User: What surface does this nanobody cover on its target, a glycosyltransferase family 1 protein from Mycobacteriaceae?

Target sequence: MSYDLTVVAADVRDVVGGAGGWLYDRVRAGWKVTVVVPASSDGRPLEILGVRAVAAGAQARSLAADPAALAVPANLLGADPTVRRHVIDALRRGTAEVTIWGDCGSLDVGFSVGPAQYRLSPAARVFKTHALAAAGLGRAAAPVEHFHSRALWYPADGPDLTAIR

Starting nanobody: QVQLVESGGGLVQAGGSLRLSCAASGSTSSNYMMGWYRQAPGKQRELVATISSNGEINYADSVKGRFTISRDNAKNTVYLQMNSLKPEDTAVYYCRHVQPRRGSGSQYWGQGTQVTVSS

The two are predicted to dock like this:
């Protein structure tokens, strides 16, 4: 199997703000990262992070490829039944890492996902700051990104997300 | 390279217990995940429990509190203690081993062991 991470999202700004540093570092660690966003999206912030962007019309095909890892924002799980069903199926099968960012407070996917965090590399902080600026978000990158994850995969050097207790 | 042998399956009455074992042999890595999966007739294979080389454990919600995954690194063996068994736990149970390779992962499956829970 290959280290393919598929990200399904509705808003490039949300991807950059919520997960941009982690995605930058995953590409550098050898993951093939694909971000599925609406065709109308401005791809420049994702280009700065070095991730591949594809139009949402490829969403079903990307999920059917059964990637080693799947990441989505919590608000999309609440809003999109098709995305929600694919995430629930991935959690049931348990062969893929599933990672969620954003507010998971009332989210029920029928499976336990635990809080986790990622501390950005110095390079990831710099590139995320530039990607935020390109997205119209004039903030420096914070040093930590927050997730809920069921991490079942290991990069060559072990897991990158750290569980929070 | 990695071979997995499951044992410990069988027939048990509802409310009973079984302990499954999965012995790994061959070219194993110190960085790995092992787990138990099950497939009932006419259903998709589903996660039961996983344990990683750093000790992280995950359970399917349907088995939490009843099943316990553990390992013995000296024997390269992973165990599934199944308590309070129910007829819906009837399935073939498969062991899975995943380990990294340069930019990719290798995964291995056992041949499975039958667990049958009678009412």
């Amino acid at each position: 199997m290959s280290y393919d991470l598929t990200v399904v999202a509705a808003d490039v700004r949300d991807v950059v703000g919520g997960a941009g540093g982690w995605l930058y570092d995953r590409v550098r660690a050898g993951w093939k990262v694909t971000v599925v966003v609406p065709a109308s999206s401005d791809g420049r912030p994702l280009e700065i992070l070095g991730v591949r962007a594809v139009a949402a019309g490829a969403q079903a095909r990307s999920l059917a490829a059964d990637p080693a890892a799947l990441a989505v924002p919590a608000n999309l799980l609440g809003a999109d039944p098709t995305v929600r069903r694919h995430v629930i199926d991935a959690l049931r099968r348990g062969t893929a890492e599933v990672t969620i960012w954003g507010d998971c407070g009332s989210l029920d996917v029928g499976f336990s996902v635990g809080p986790a965090q990622y501390r950005l590399s110095p390079a990831a902080r710099v590139f995320k700051t530039h990607a935020l600026a390109a997205a119209g978000l004039g903030r420096a990158a914070a040093p930590v990104e927050h997730f809920h994850s069921r991490a079942l995969w290991y990069p060559a050097d072990g897991p990158d997300l750290t569980a929070i207790r | 390279q990695v071979q997995l042998v499951e044992s410990g399956g069988g027939l048990v009455q509802a409310g009973g217990s079984l302990r499954l074992s999965c012995a790994a042999s061959g070219s194993t890595s110190s960085n790995y995940m092992m787990g138990w999966y099950r497939q009932a007739p006419g259903k998709q294979r589903e996660l039961v429990a996983t344990i990683s080389s750093n000790g992280e454990i995950n359970y399917a919600d349907s088995v939490k509190g009843r099943f316990t995954i553990s390992r013995d690194n000296a024997k390269n063996t992973v165990y599934l203690q199944m308590n309070s068994l129910k007829p819906e736990d009837t399935a073939v149970y498969y062991c899975r081993h995943v380990q990294p390779r340069r930019g990719s992962g290798s995964q291995y499956w056992g041949q499975g062991t039958q667990v049958t829970v009678s009412s």

Model: It covers the target's N-terminus, the end of a helix and neighbouring loops. The structures and binding effects discussed here all come from computation, not measurement. Numbering is sequential along each chain, not an antibody scheme.

The binder's framework residues Tyr37, Glu46 and Leu47 lie against target residues Arg92, Gly94 and Thr95, while its Asp61 hydrogen-bonds to the target's Ser112. CDR1 and CDR2 meet the target's Tyr154, and CDR3 reaches its Met1 and Trp153. This design is the initial baseline.

User: Evaluate the effect of mutating the binder's arginine 101 to glycine.

Model: Predicted affinity decreases sharply. Arg101, in CDR3, only grazes the target's Tyr3, and the variant has no reliable pose. So small a contact hardly explains the loss, though glycine may loosen the loop.

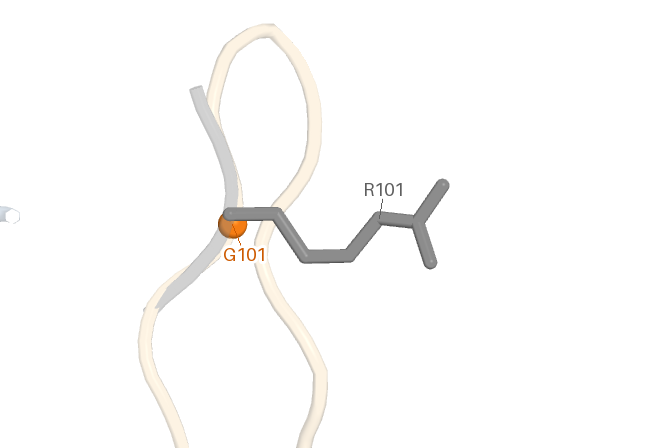
Arginine 101 to glycine, with no target residue near enough to draw; close-ups show old side chains in gray, new ones in orange and target residues in blue. The close-ups each come from a single predicted structure, whose polar contacts are dashed; the discussion ignores those that don't recur across predictions.

User: Rate asparagine 58 to serine, valine 98 to glycine and arginine 101 to leucine: helps, hurts, or neutral?

Model: The set hurts badly in the prediction. In the baseline, Asn58 of CDR2 brushes the target's Arg150 to Leu152, Val98 of CDR3 rests on its Trp153, and Arg101 grazes its Tyr3. No convincing complex emerges. Losing valine's hydrophobic contact could matter, but the mutations cannot be separated.

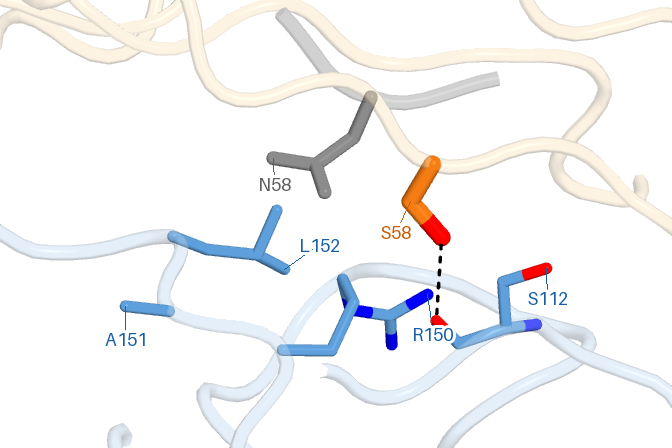
Asparagine 58 to serine, with target residues Ser112, Arg150, Ala151 and Leu152.

User: If we mutate arginine 102 to lysine, do we lose affinity?

Model: Yes, predicted affinity falls steeply. This CDR3 arginine has no lasting target contact and lysine keeps its charge, yet the pose becomes uncertain. The contacts offer no explanation.

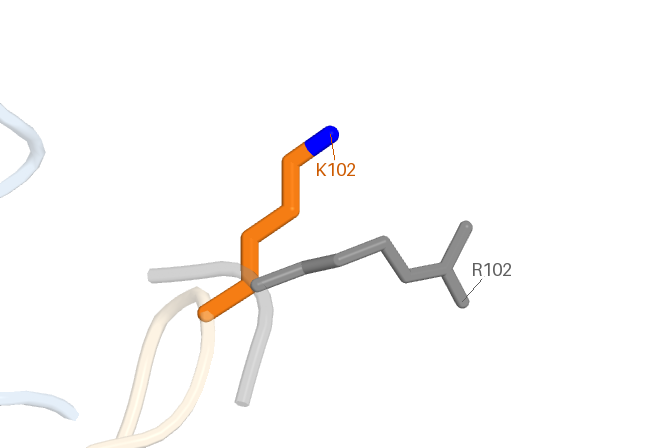
Arginine 102 to lysine, with no target residue within drawing range.

User: Rate tyrosine 32 to arginine as a modification to binding.

Model: Very harmful, most likely. Tyr32, in CDR1, lightly touches the target's Tyr154, and the arginine variant cannot be placed with confidence. The ring may support the binder's own loops in a way a flexible, charged side chain cannot.

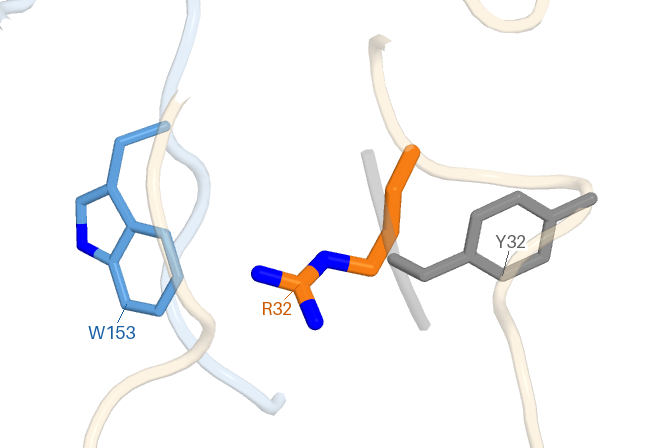
Tyrosine 32 to arginine, beside the target's Trp153.

User: Evaluate tyrosine 32 to phenylalanine, tyrosine 59 to phenylalanine and valine 98 to isoleucine together.

Model: Computed affinity drops a long way. Tyr32 and CDR2's Tyr59 skim the target's Tyr154 and Arg150 respectively, while Val98 leans on its Trp153. Removing the hydroxyls and adding a methylene is mild chemistry, yet no dependable pose remains, and the cause is unclear.

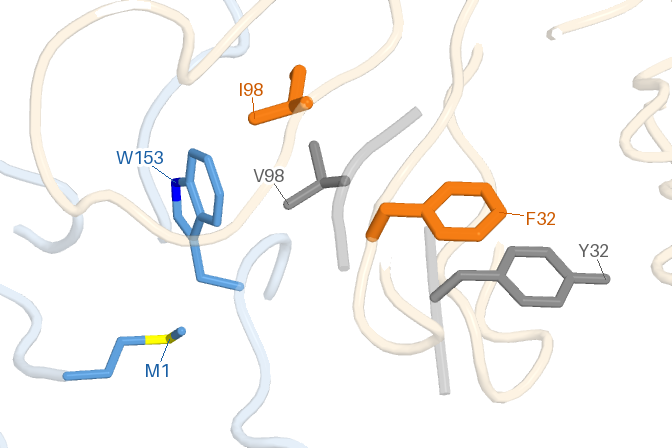
Valine 98 to isoleucine and tyrosine 32 to phenylalanine, with the target's Met1 and Trp153.

User: Does arginine 96 to phenylalanine help, hurt, or do neither?

Model: It is predicted to hurt greatly. Arg96, at the base of CDR3, lies against the target's Thr95, and with phenylalanine the binder finds no clear placement. A long, flexible, charged side chain may suit this spot better than a rigid ring.

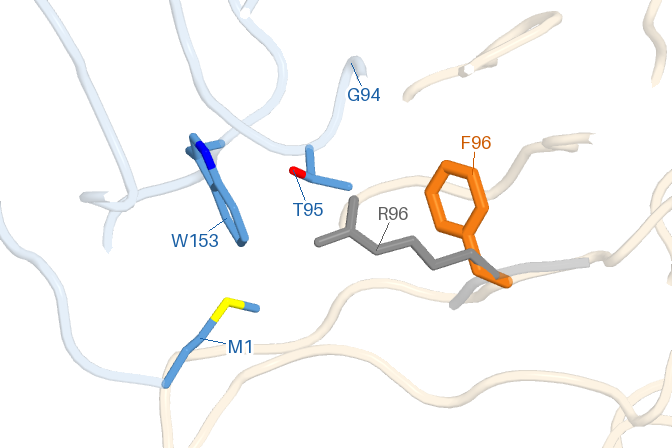
Arginine 96 to phenylalanine, among target residues Met1, Gly94, Thr95 and Trp153.

User: If we mutate glycine 103 to lysine, do we lose affinity?

Model: No, the prediction is that we gain it. Lys103 only grazes the target's Tyr3, as glycine does, but the backbone of the binder's Arg101 now hydrogen-bonds to that tyrosine. Replacing glycine may steady CDR3 in a useful shape. This becomes the baseline.

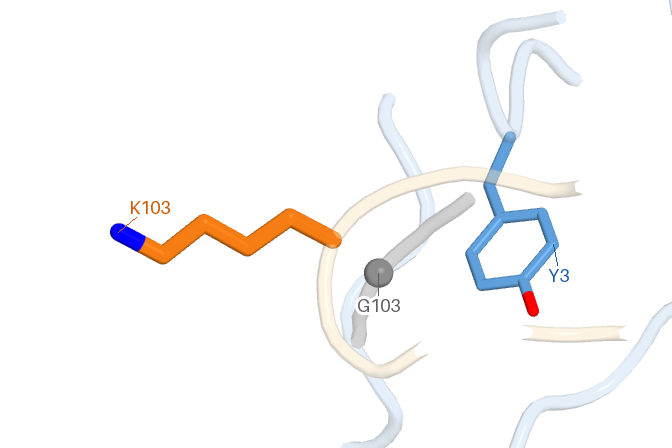
Glycine 103 to lysine, near the target's Tyr3.

User: Rate serine 106 to threonine as a modification.

Model: Strongly harmful, most likely. Ser106 makes only glancing contact with the target's Met1, and the variant lacks a trustworthy pose. A branched side chain might disturb the neighbouring Gly105, whose backbone bonds to Met1, but that is conjecture.

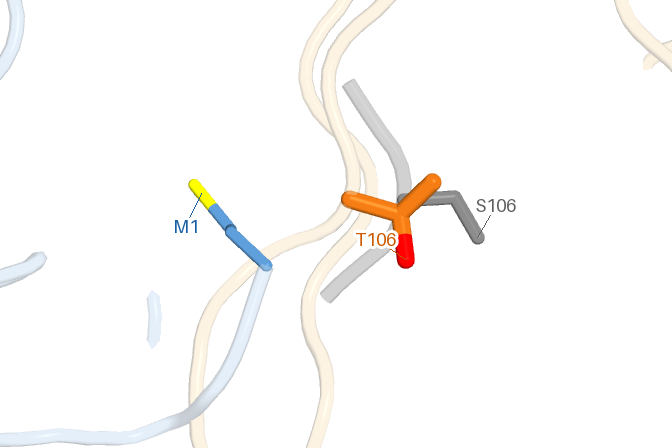
Serine 106 to threonine, next to the target's Met1.

User: Evaluate serine 53 to glutamate, asparagine 54 to lysine and serine 106 to glycine.

Model: Predicted affinity decreases markedly. In CDR2, Ser53 brushes the target's Trp153 and Asn54 has no stable partner; Ser106 skims the target's Met1. With new charges in one loop and more flexibility in another, the pose is unresolved. These faint contacts identify no culprit.

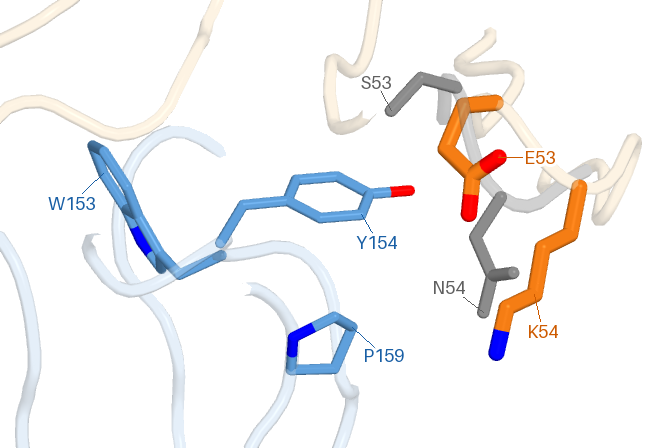
Serine 53 to glutamate and asparagine 54 to lysine, with the target's Trp153, Tyr154 and Pro159.

User: On this baseline, does arginine 102 to lysine help, hurt, or do neither?

Model: It hurts considerably in the model. Arg102 now just reaches the target's Tyr3, whereas lysine holds no contact. The hydrogen bond from the binder's Arg101 backbone to Tyr3 also disappears, which may account for the loss.

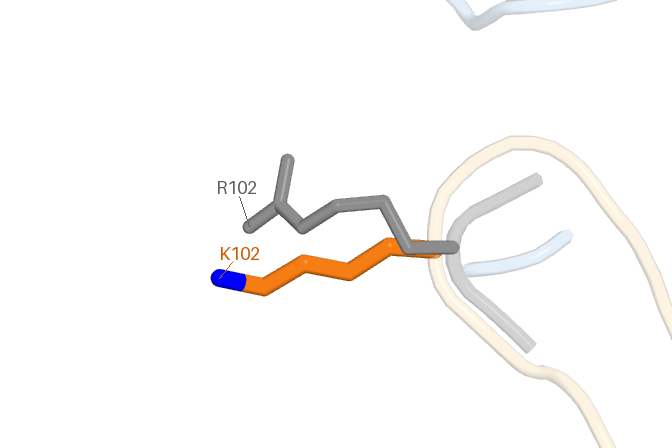
Arginine 102 to lysine, with no target residue close enough to show.

User: If we mutate valine 98 to phenylalanine, do we lose affinity?

Model: Yes, a great deal of it, by prediction. Val98 now sits at the edge of the target's Met1, and the phenylalanine variant has no credible pose. Since variants with glycine or isoleucine here also fare poorly, the position may need valine's size, although those carry other mutations.

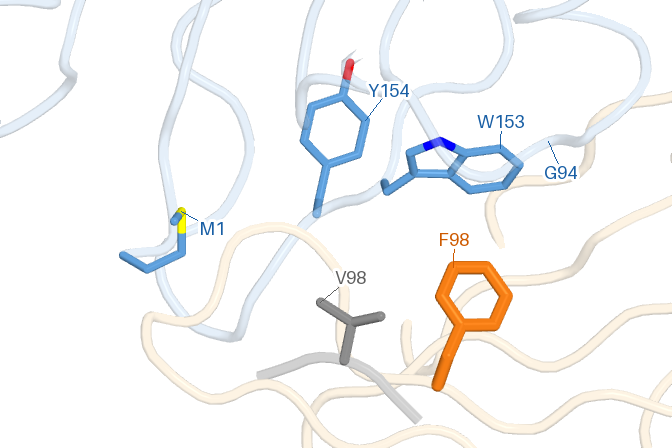
Valine 98 to phenylalanine, amid target residues Met1, Gly94, Trp153 and Tyr154.

User: Rate serine 52 to arginine, asparagine 54 to threonine and serine 104 to threonine.

Model: Neutral, most likely. Ser52 has no steady contact in this baseline, while the longer arginine hydrogen-bonds to the backbone of the target's Leu152 and lies against that residue and Tyr154. Position 54 stays out of contact. Position 104 goes from brushing the target's N-terminus to bonding with its Tyr3 through the backbone.

The binder's Pro100 also gains packing on Tyr154, but its Tyr37 loses packing on the target's Thr95. Gains and losses may cancel, and the baseline stays.

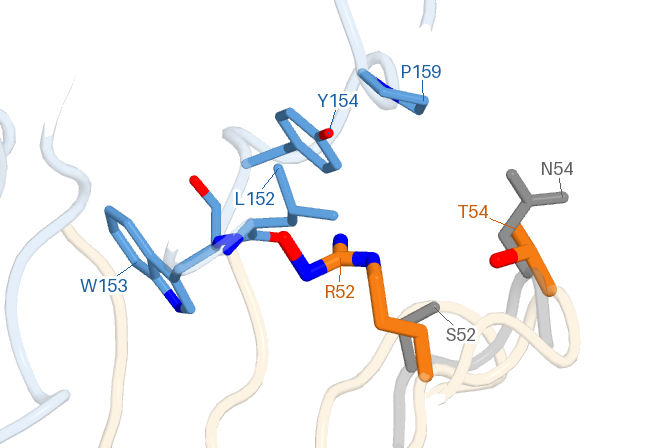
Serine 52 to arginine and asparagine 54 to threonine, with the target's Leu152, Trp153, Tyr154 and Pro159.

User: Evaluate serine 53 to aspartate, arginine 96 to tryptophan and proline 100 to isoleucine.

Model: Expected affinity decreases heavily. Ser53 skims the target's Trp153, Arg96 rests on its Thr95, and CDR3's Pro100 on its Ala156. The variant cannot be positioned reliably. Another ring at 96 is a reasonable suspect given the phenylalanine result, but this step does not isolate it.

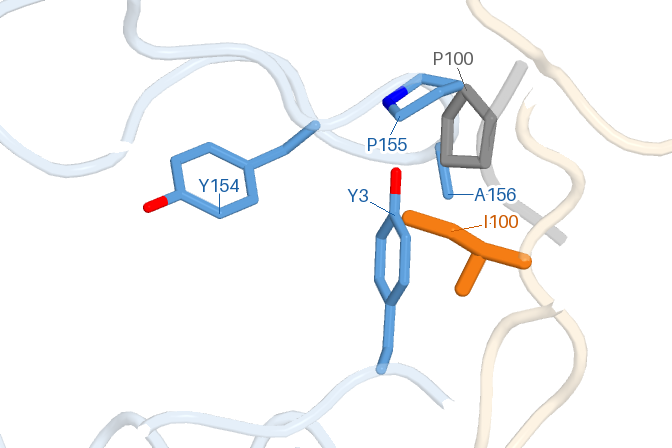
Proline 100 to isoleucine, with target residues Tyr3, Tyr154, Pro155 and Ala156.

User: Rate threonine 50 to serine, asparagine 54 to proline and arginine 96 to asparagine: helps, hurts, or neutral?

Model: They hurt severely in the prediction. Thr50, in CDR2, lightly touches the target's Leu152, Asn54 holds no contact, and Arg96 meets the target's Thr95. No firm pose results. Asparagine lacks arginine's reach and charge, though proline could equally distort CDR2.

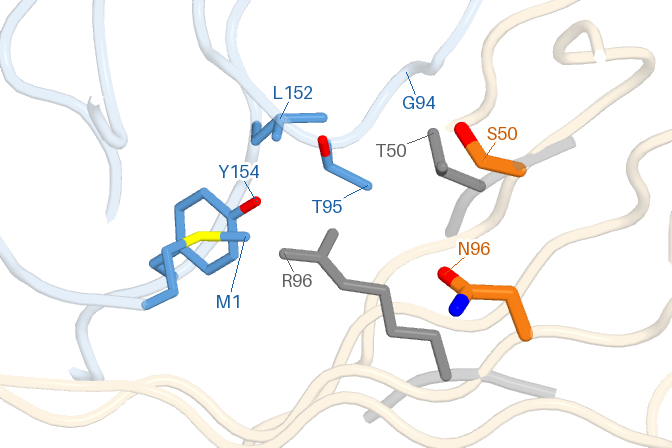
Arginine 96 to asparagine and threonine 50 to serine, with the target's Met1, Gly94, Thr95, Leu152 and Tyr154.

User: If we mutate asparagine 54 to leucine, proline 100 to leucine and serine 104 to phenylalanine, do we lose affinity?

Model: Yes, computed affinity falls substantially. Asn54 has no regular partner, Pro100 sits on the target's Ala156, and Ser104 brushes its Met1, Ser2 and Tyr3. With all these positions made larger and hydrophobic, the placement is uncertain, and no single mutation can be blamed.

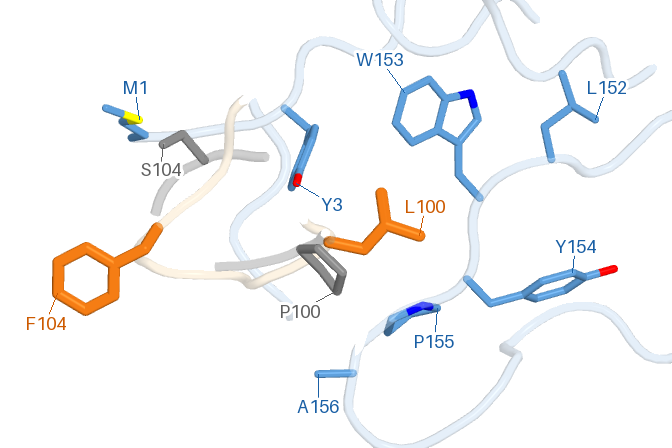
Proline 100 to leucine and serine 104 to phenylalanine, with the target's Met1, Tyr3 and Leu152 through Ala156.

User: Rate proline 100 to phenylalanine as a modification.

Model: Beneficial, most likely. Where proline touches the target's Ala156, phenylalanine spreads across its Trp153, Tyr154 and Pro155. The binder's Asn31 also gains a hydrogen bond to the Pro155 backbone, and its Ser52 settles against Tyr154.

A flat ring plausibly suits this aromatic, proline-containing loop. Isoleucine and leucine appear here only alongside other mutations, so their own effects are unknown. Phe100 joins Lys103 in the baseline.

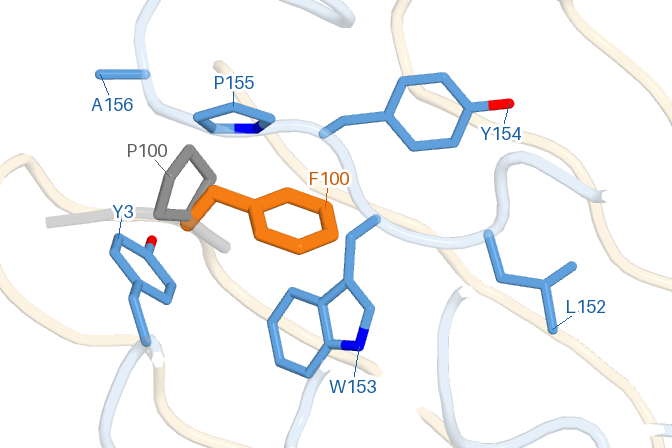
Proline 100 to phenylalanine, with the target's Tyr3 and Leu152 through Ala156.

User: Evaluate asparagine 31 to isoleucine, arginine 101 to isoleucine and glutamine 107 to tryptophan.

Model: Predicted affinity decreases sharply. Asn31, in CDR1, hydrogen-bonds to the target's backbone at Pro155 and Ala156, Arg101's backbone bonds to its Tyr3, and Gln107 lies on its Met1. The variant has no secure pose. Isoleucine cannot make asparagine's side-chain hydrogen bonds, but any of the mutations could be responsible.

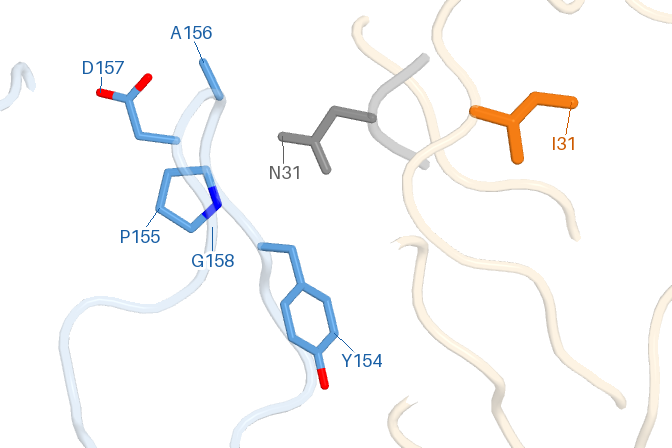
Asparagine 31 to isoleucine, beside target residues Tyr154 through Gly158.

User: Rate asparagine 58 to aspartate, arginine 102 to lysine and glycine 105 to phenylalanine: helps, hurts, or neutral?

Model: Together they are predicted to help. Asn58 only brushes the target's Ala151 and Leu152, whereas aspartate forms a salt bridge with its Arg150. Phe105 keeps glycine's backbone hydrogen bond to the target's Met1 and adds packing against Met1, Ser2, Tyr3, Ala68 and Trp153. Lys102 still grazes Tyr3 but loses arginine's light touch on Ala156.

The charge pair and the ring are plausible sources of the gain, especially as Lys102 alone does poorly on earlier baselines, but neither is tested separately. All three mutations enter the baseline.

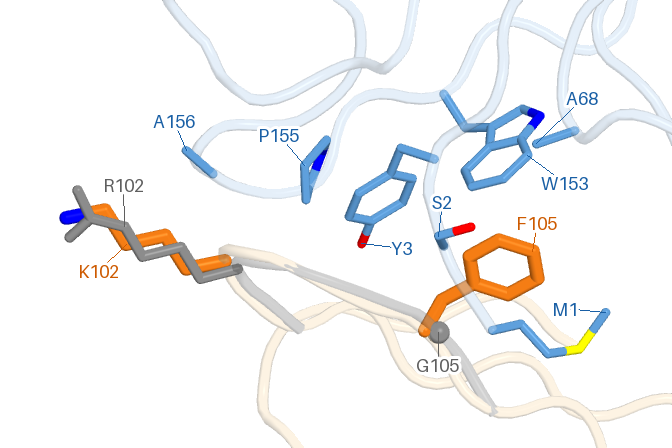
Glycine 105 to phenylalanine and arginine 102 to lysine, with the target's Met1, Ser2, Tyr3, Ala68, Trp153, Pro155 and Ala156.

User: Which design is best overall, and what does this target want?

Model: The best carries Asp58, Phe100, Lys102, Lys103 and Phe105. Its interface is modelled with confidence, and it is predicted to bind far better than the start.

Its sequence is: QVQLVESGGGLVQAGGSLRLSCAASGSTSSNYMMGWYRQAPGKQRELVATISSNGEIDYADSVKGRFTISRDNAKNTVYLQMNSLKPEDTAVYYCRHVQFRKKSFSQYWGQGTQVTVSS

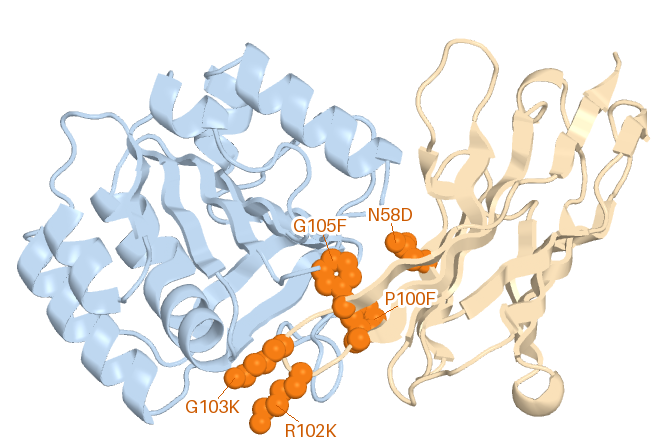
The whole final complex, with the target pale blue, the binder pale orange and side chains that differ from the start as orange spheres.

The predictions favor aromatic rings at binder positions 100 and 105, covering the target's Trp153, Pro155 and N-terminus, and an acid at 58 facing its Arg150, though the evidence for 58 and 105 is joint. They favor lysine over glycine at 103, with CDR3's backbone bonding to the target's Met1 and Tyr3.

The binder's polar Asn31 and Asp61 hydrogen-bond to the target's Pro155 and Ser112. Its aromatic Tyr37 and Trp109, with Glu46, Leu47 and Arg96, hold the target's Arg92 to Thr95 stretch, and its Gln107 rests on Met1.

The predictions argue against rings at binder positions 96 or 98, glycine at 101, arginine at 32, threonine at 106, and lysine at 102 on its own. Even conservative mutations at positions that hardly meet this target can carry a large predicted cost.